The target is a DUF2742 domain-containing protein from Gordonia.

Target sequence: MAVNYPATRSFIVRAGLLVPSPQFATPGWLDLDPADPRWRSSIARAALAWAYETHTLAETLADQLRADDKLARQRLREMSHDLSAATSWASKAKVIRDRAEFDREHPDLRRRPAC

Starting antibody Fv, with heavy (HC) and light (LC) chains each numbered sequentially: VH: EVQLQESGPSLVKPSQTLSLTCSVTGDSSKKVYDSWIRKFPGNKLEYMGYILYTGLTLYHPSLKSRISITRDTSKNQYYLQLNSVTTEDTATYYCARGTMEYWGQGTSVTVSS VL: DIVLTQSPATLSVTPGDSVSLSCRASQSVSDYLHWYQQKSHESPRLLIKYATQLLSGIPSRFSGSGSGTDFTLSINSVETEDFGMYFCQQVFSWPVTFGGGTKLEIK

Backbone model:
Amino acid sequence: MAVNYPATRSFIVRAGLLVPSPQFATPGWLDLDPADPRWRSSIARAALAWAYETHTLAETLADQLRADDKLARQRLREMSHDLSAATSWASKAKVIRDRAEFDREHPDLRRRPAC
Amino acid sequence: EVQLQESGPSLVKPSQTLSLTCSVTGDSSKKVYDSWIRKFPGNKLEYMGYILYTGLTLYHPSLKSRISITRDTSKNQYYLQLNSVTTEDTATYYCARGTMEYWGQGTSVTVSS
Amino acid sequence: DIVLTQSPATLSVTPGDSVSLSCRASQSVSDYLHWYQQKSHESPRLLIKYATQLLSGIPSRFSGSGSGTDFTLSINSVETEDFGMYFCQQVFSWPVTFGGGTKLEIK
């Protein structure tokens, strides 16, 4: 699930929920009356911290995926250069096939494969 | 009249687990939080953490890997367990209730071979 | 962690003197600062909560002031029973922290 942190923050700010308040779940918060605006402000701040962290994680993962994609494209360019060299591999494969054919036709002249 | 009393060993060997009990009398409140605080030699105080009436705990980050606070509501007791102690854990340990208006007398714990 | 710096470390006075003890926070703690007294061989006693609110049963010669980062505990006309250690505590941000204390001693 994607979290739109800027929109969420804007909504909470426009709702007037943020006042100076202690960090959620600290003794300072535990001791507040639930009717105190600071009580709900601390909860809203915790929700915003969660939304920010969740948004930041999604961006970090997206950046990593973009970096991986860049690496994959670099490897494709390197493979394109190797494909040019692979034309020469097709020529080498023909030599191997021709040698195998020669060995079948001349069993008394077969060479031992190199190790 | 609310009274808190710590109990447990006064001497613990390094690498062992320190276990303390806080017994509360004179208080039938059900929606409280209970804290452990320690005072090191040299008068430095450290808030170790709390347990809420729901069982939720919050621990000092430096202790999180080795601290446990638990409770038994039927006995009106709560407990501190501190694993793998060293001489740096030598301190007077206090339990406290609520906004820390009620404190136990404190119990001195020495960690020594 | 929010660091609370108390000054002076030791304050030597004669009964009847008026004194002020300082607590300075490394970051704003709003008014979420409490003051404790600890006499020899006793547990800490909460004197003032939320910077300025005197607890019931604490003598009116004690008062607190400040907000944000600079806080003061004042004792008007010190009595012999007031000697001991004084600590500030912030409950605004986790972890909860205490100051290093001020020792109030007889001159």

Every structure and binding outcome here is a computed prediction, not an assay result.

The first variant combines HC Y33M, HC L52F and LC D31N. HC Y33 lies against target P27, L30 and D31 and hydrogen-bonds to that aspartate, HC L52 touches L30, and LC D31 grazes R38. The variant is predicted to bind much more loosely than the starting design, and no reliable pose emerges. Methionine lacks the tyrosine's hydroxyl, a plausible cost, though the other replacements may contribute.

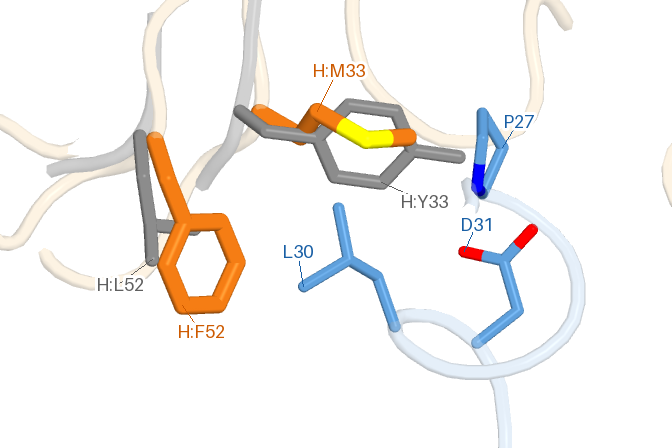
HC Y33M and HC L52F near target P27, L30 and D31, with old side chains gray, new ones orange and target residues blue. Dashes in these pictures mark polar contacts in a single prediction; the text goes by what most predictions agree on, which may be fewer bonds.

Next come HC S29I, HC L56I and LC S93T. Neither HC position steadily touches the target, while LC S93 hydrogen-bonds to target Q23. Predicted binding drops sharply, leaving no trustworthy pose. Threonine's extra methyl might disturb that bond, but the contacts offer little explanation for so large a fall.

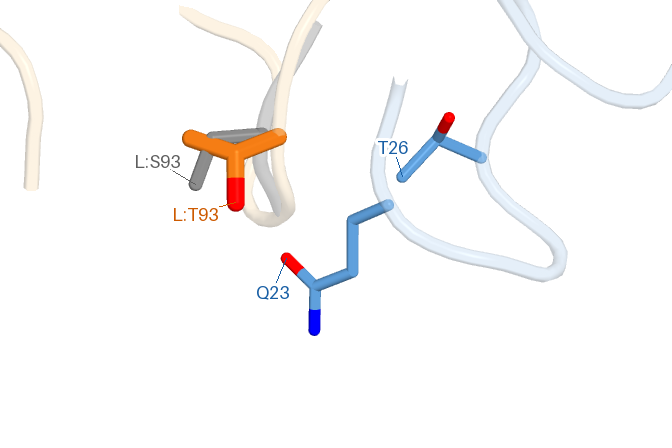
LC S93T beside target Q23 and T26.

HC T99N and LC Y32S replace a threonine resting on target D31 and a tyrosine that covers target P22 and G28 and hydrogen-bonds to R38. This is likely a poorer binder than the running best, still the starting design. The Fv docks differently, and neither new residue keeps a steady contact. Giving up both footholds together may be too much.

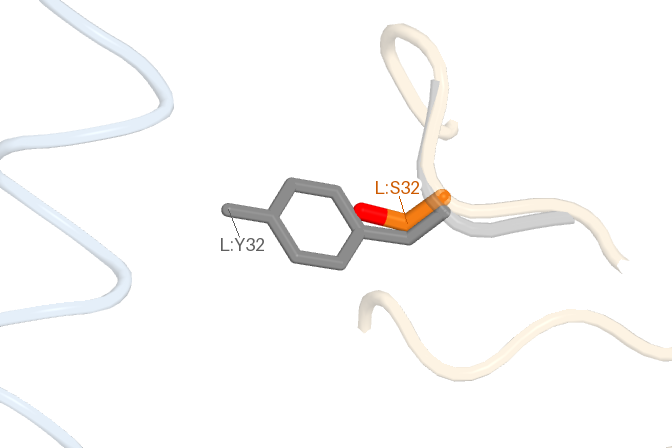
LC Y32S in the variant's pose, with no target residue close enough to be drawn.

Another variant joins HC S29I, LC D31S and LC Y32S. HC S29 has no steady partner, LC D31 brushes target R38, and LC Y32 spans P22, G28 and R38. Probably, these replacements leave the Fv binding more tightly, and all three are carried forward in a new running best.

HC I29 makes no steady contact, and LC S31 and S32 only skim target R38 and P22, respectively. LC V91 loses its contact with P27 and its backbone hydrogen bonds to T26 and G28. Meanwhile, HC Y47 and Y50 gain contact with target P27, and HC L58 with T26. Removing the bulky ring may let the target settle toward the HC, although no replacement can be credited alone.

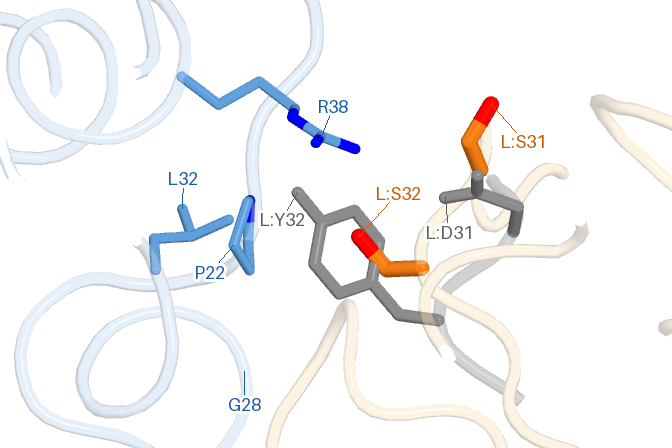
LC Y32S and LC D31S with target P22, G28, L32 and R38.

On this new background come LC S32A, F92I and V96I. In CDR-L3, LC F92 lies over target S21 and P22 and shares a backbone hydrogen bond with Q23, while LC V96 meets P27. LC S32 only skims P22. Against the running best, the variant is expected to bind far more weakly, with no dependable pose. Branched isoleucine may be a poor substitute for a flat ring against proline.

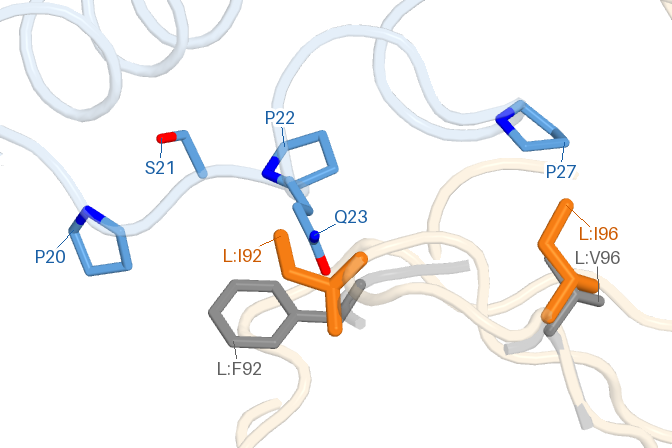
LC F92I and LC V96I with target P20 to Q23 and P27.

HC T99S shortens the residue on target D31, and LC S32Y puts tyrosine back where serine grazes P22. The model has this variant binding more loosely. HC S99 hardly reaches the aspartate, while the tyrosine recovers P22, G28 and R38. The pose shifts: LC V91 regains T26 and P27, but HC Y50 loses P27, HC L58 trades T26 for A25, and LC Y50 loses its hydrogen bond to G28. This partial return to the starting arrangement suggests that the tyrosine's contacts come at a price elsewhere.

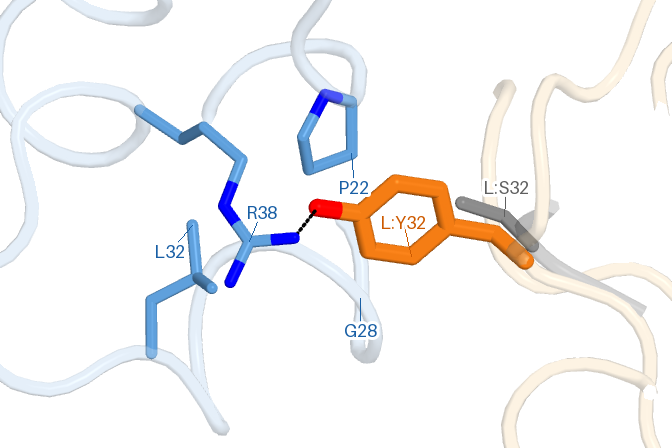
LC S32Y with target P22, G28, L32 and R38.

LC Y50M and F92K remove two rings. LC Y50 hydrogen-bonds to the backbone of target G28 and leans on L32, and LC F92 covers S21 and P22. Computed binding heads steeply downward, and no convincing pose is found. Methionine cannot reproduce the hydroxyl's bond, and a charged lysine probably suits the proline surface poorly.

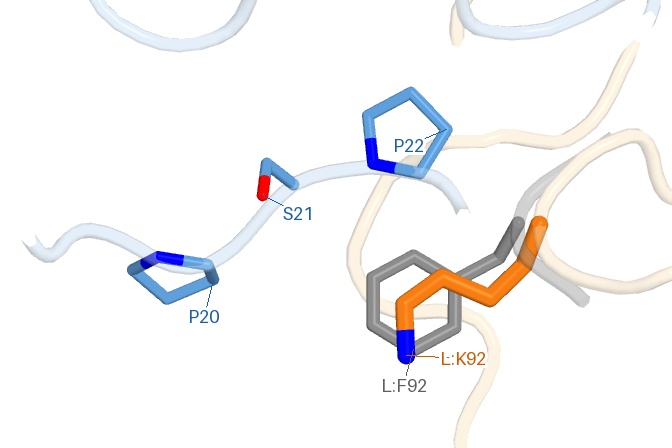
LC F92K near target P20, S21 and P22.

With LC S30N, F92L and S93L, the phenylalanine over target S21 and P22 changes alongside two serines that only graze P20 and Q23, respectively. The result is likely a poorer binder than the running best. LC N30 now rests on target P20, LC L93 brushes Q23 and D108, and LC Y50 gains R38, while HC L58 loses T26. LC L92 keeps the backbone bond to Q23 but loses the packing on S21 and P22, which suggests that greasiness alone cannot replace the ring.

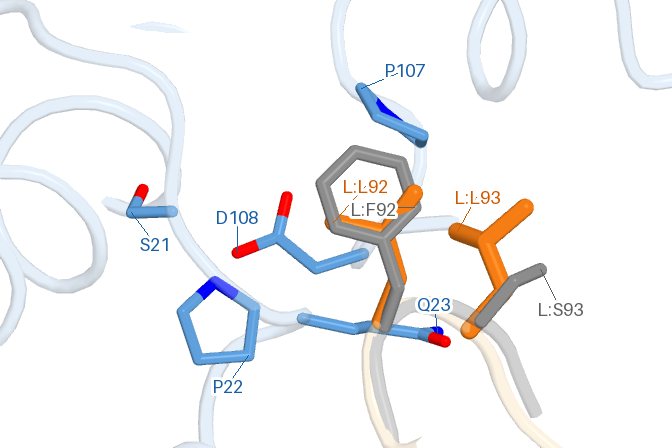
LC F92L and LC S93L with target S21, P22, Q23, P107 and D108.

The next variant carries HC T99N, LC F92L and LC W94A. HC T99 touches target D31, LC F92 covers S21 and P22, and LC W94 lies across T26 and P27, its backbone hydrogen-bonding to Q23. These replacements probably leave the Fv binding much less tightly, and its position is unresolved. Losing both CDR-L3 aromatics would remove much of the surface that cradles this target segment.

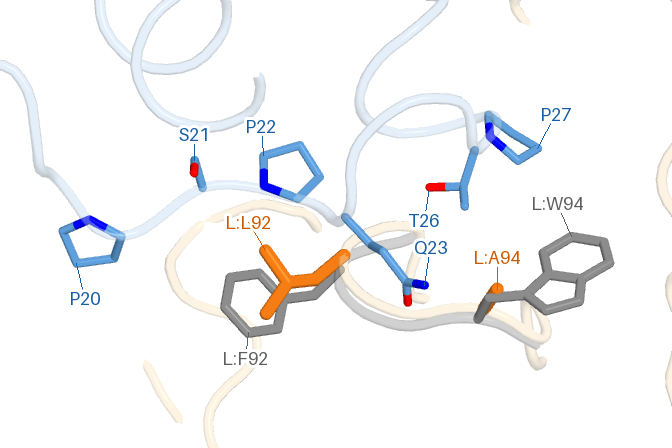
LC F92L and LC W94A with target P20 to Q23, T26 and P27.

HC Y50R, LC Y50M and LC W94E follow. HC Y50 hydrogen-bonds to the backbone of target A25 and contacts P27 and L30, LC Y50 meets G28 and L32, and LC W94 covers T26 and P27. The variant is predicted to bind far more weakly than the running best, without a credible pose. Two new charges beside the nonpolar P27 would probably be costly to bury.

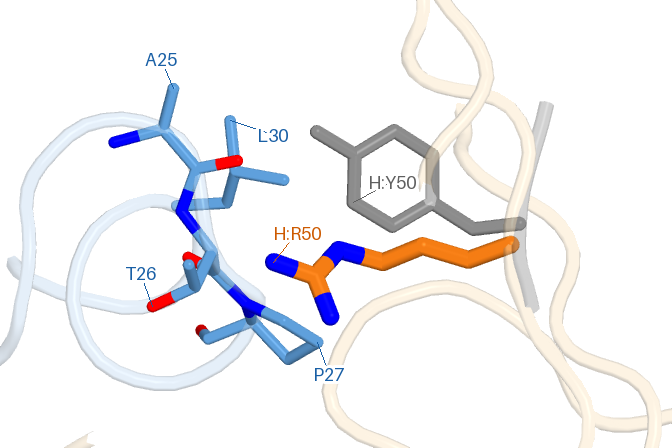
HC Y50R with target A25, T26, P27 and L30.

HC L52H and LC V96I alter the leucine on target L30 and the valine on P27. In the model, this pair loosens binding. The isoleucine still meets P27, but the histidine scarcely reaches L30. A weakened hydrophobic contact is the likelier cause, though the extra bulk at LC 96 could matter too.

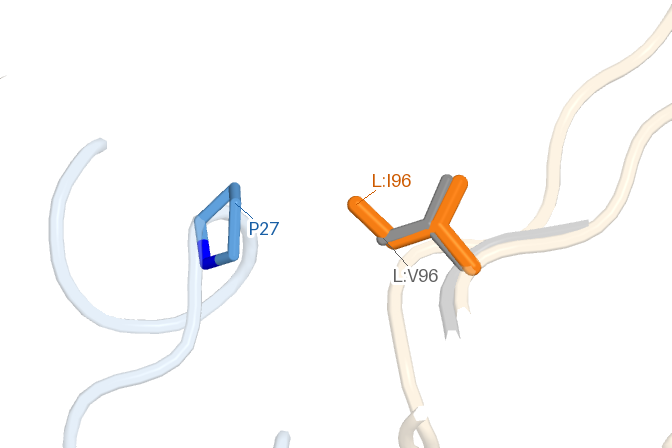
LC V96I beside target P27.

HC Y50K and LC F92N replace the tyrosine against target A25, P27 and L30 and the phenylalanine over S21 and P22. Predicted binding falls a long way, and no pose can be trusted. Both replacements put polar groups against largely nonpolar surface, presumably giving up packing with little in return.

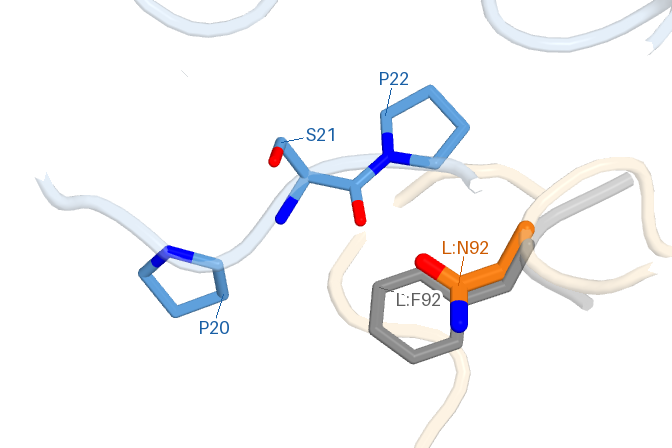
LC F92N near target P20, S21 and P22.

HC L52Y, HC L58V and LC S30G change the leucines on target L30 and T26, respectively, and a serine skimming P20. This is likely a much poorer binder, with no well-defined pose. Tyrosine may crowd L30, valine may fall short of T26, and glycine may loosen CDR-L1, but these effects cannot be separated.

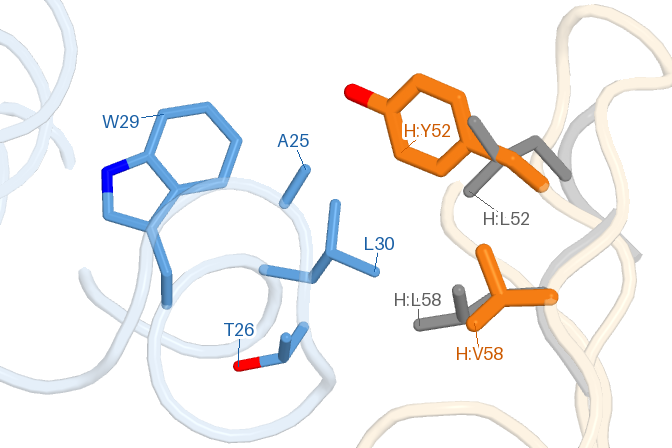
HC L52Y and HC L58V with target A25, T26, W29 and L30.

Then come HC Y50M, HC T99S and LC Y50Q. HC Y50 meets target A25, P27 and L30, HC T99 touches D31, and LC Y50 meets G28 and L32. The Fv probably binds about as tightly as the running best, which stays in place. HC M50 keeps P27 and L30 without the hydrogen bond to A25, HC S99 grazes D31, and LC Q50 hydrogen-bonds to R38 instead of G28. Nonpolar packing thus seems to matter more than the hydroxyl at HC 50, and the glutamine's new bond may offset some losses.

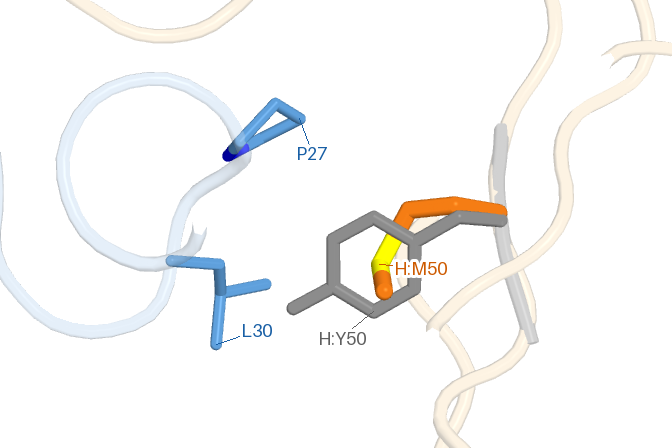
HC Y50M against target P27 and L30.

HC T54N, at a CDR-H2 position with no steady target contact, is paired with HC T99S, at the position resting on target D31. The variant is expected to bind more tightly than the running best, and both replacements are kept. HC N54 still has no steady partner, and HC S99 maintains the contact with D31. The gains lie at the target's C-terminus: HC L58 reaches P113, and framework residue HC K64 touches C115 and hydrogen-bonds to its backbone. Neither replacement explains this directly, so any effect is presumably indirect.

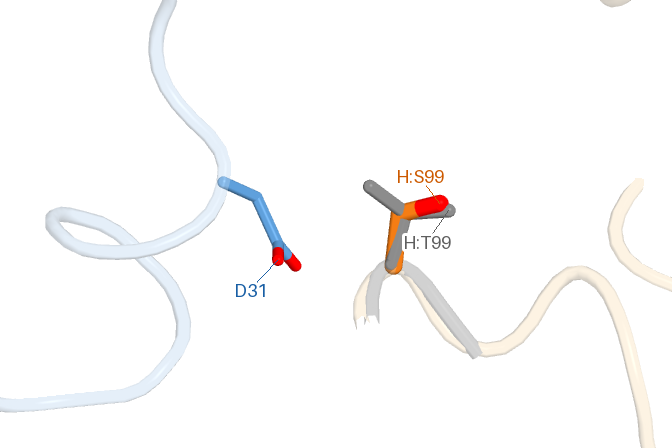
HC T99S beside target D31.

This variant is the overall best, carrying HC S29I, T54N and T99S with LC D31S and Y32S. It is predicted to bind far better than the starting design, though its modelled interface is only moderately certain.

Final sequence: VH: EVQLQESGPSLVKPSQTLSLTCSVTGDSIKKVYDSWIRKFPGNKLEYMGYILYNGLTLYHPSLKSRISITRDTSKNQYYLQLNSVTTEDTATYYCARGSMEYWGQGTSVTVSS VL: DIVLTQSPATLSVTPGDSVSLSCRASQSVSSSLHWYQQKSHESPRLLIKYATQLLSGIPSRFSGSGSGTDFTLSINSVETEDFGMYFCQQVFSWPVTFGGGTKLEIK

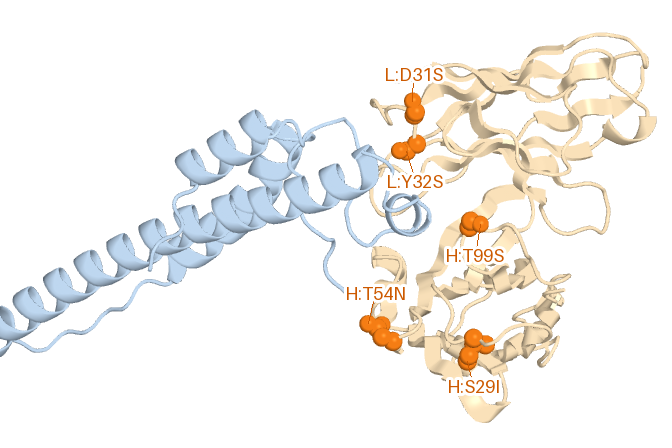
The whole final complex, with the target pale blue, the binder pale orange and side chains that differ from the start as orange spheres.

The predictions favor a binder that wraps the target's S21 to D31 stretch in aromatic and aliphatic side chains. Target P27 is central, surrounded by HC Y33, Y47 and Y50 and LC W94 and V96. Target L30 appears to prefer leucine at HC 52, and target D31 takes a hydrogen bond from HC Y33, with a small serine or threonine alongside at HC 99. LC F92 supplies a ring for target S21 and P22, and every variant replacing it fares worse, though always with other changes. HC 50 seems to need nonpolar bulk, from tyrosine or methionine, and LC 50 a hydrogen-bonding side chain, tyrosine or glutamine.

At the edges, the models favor a small serine at LC 32 in the final background, and contact with the target's tail: LC F92 and S93 with R110, HC L58 and LC W94 with P113, and HC K64 with C115. They argue against charges beside the target's prolines, histidine or larger rings at HC 52, and stripping the aromatics from CDR-L3.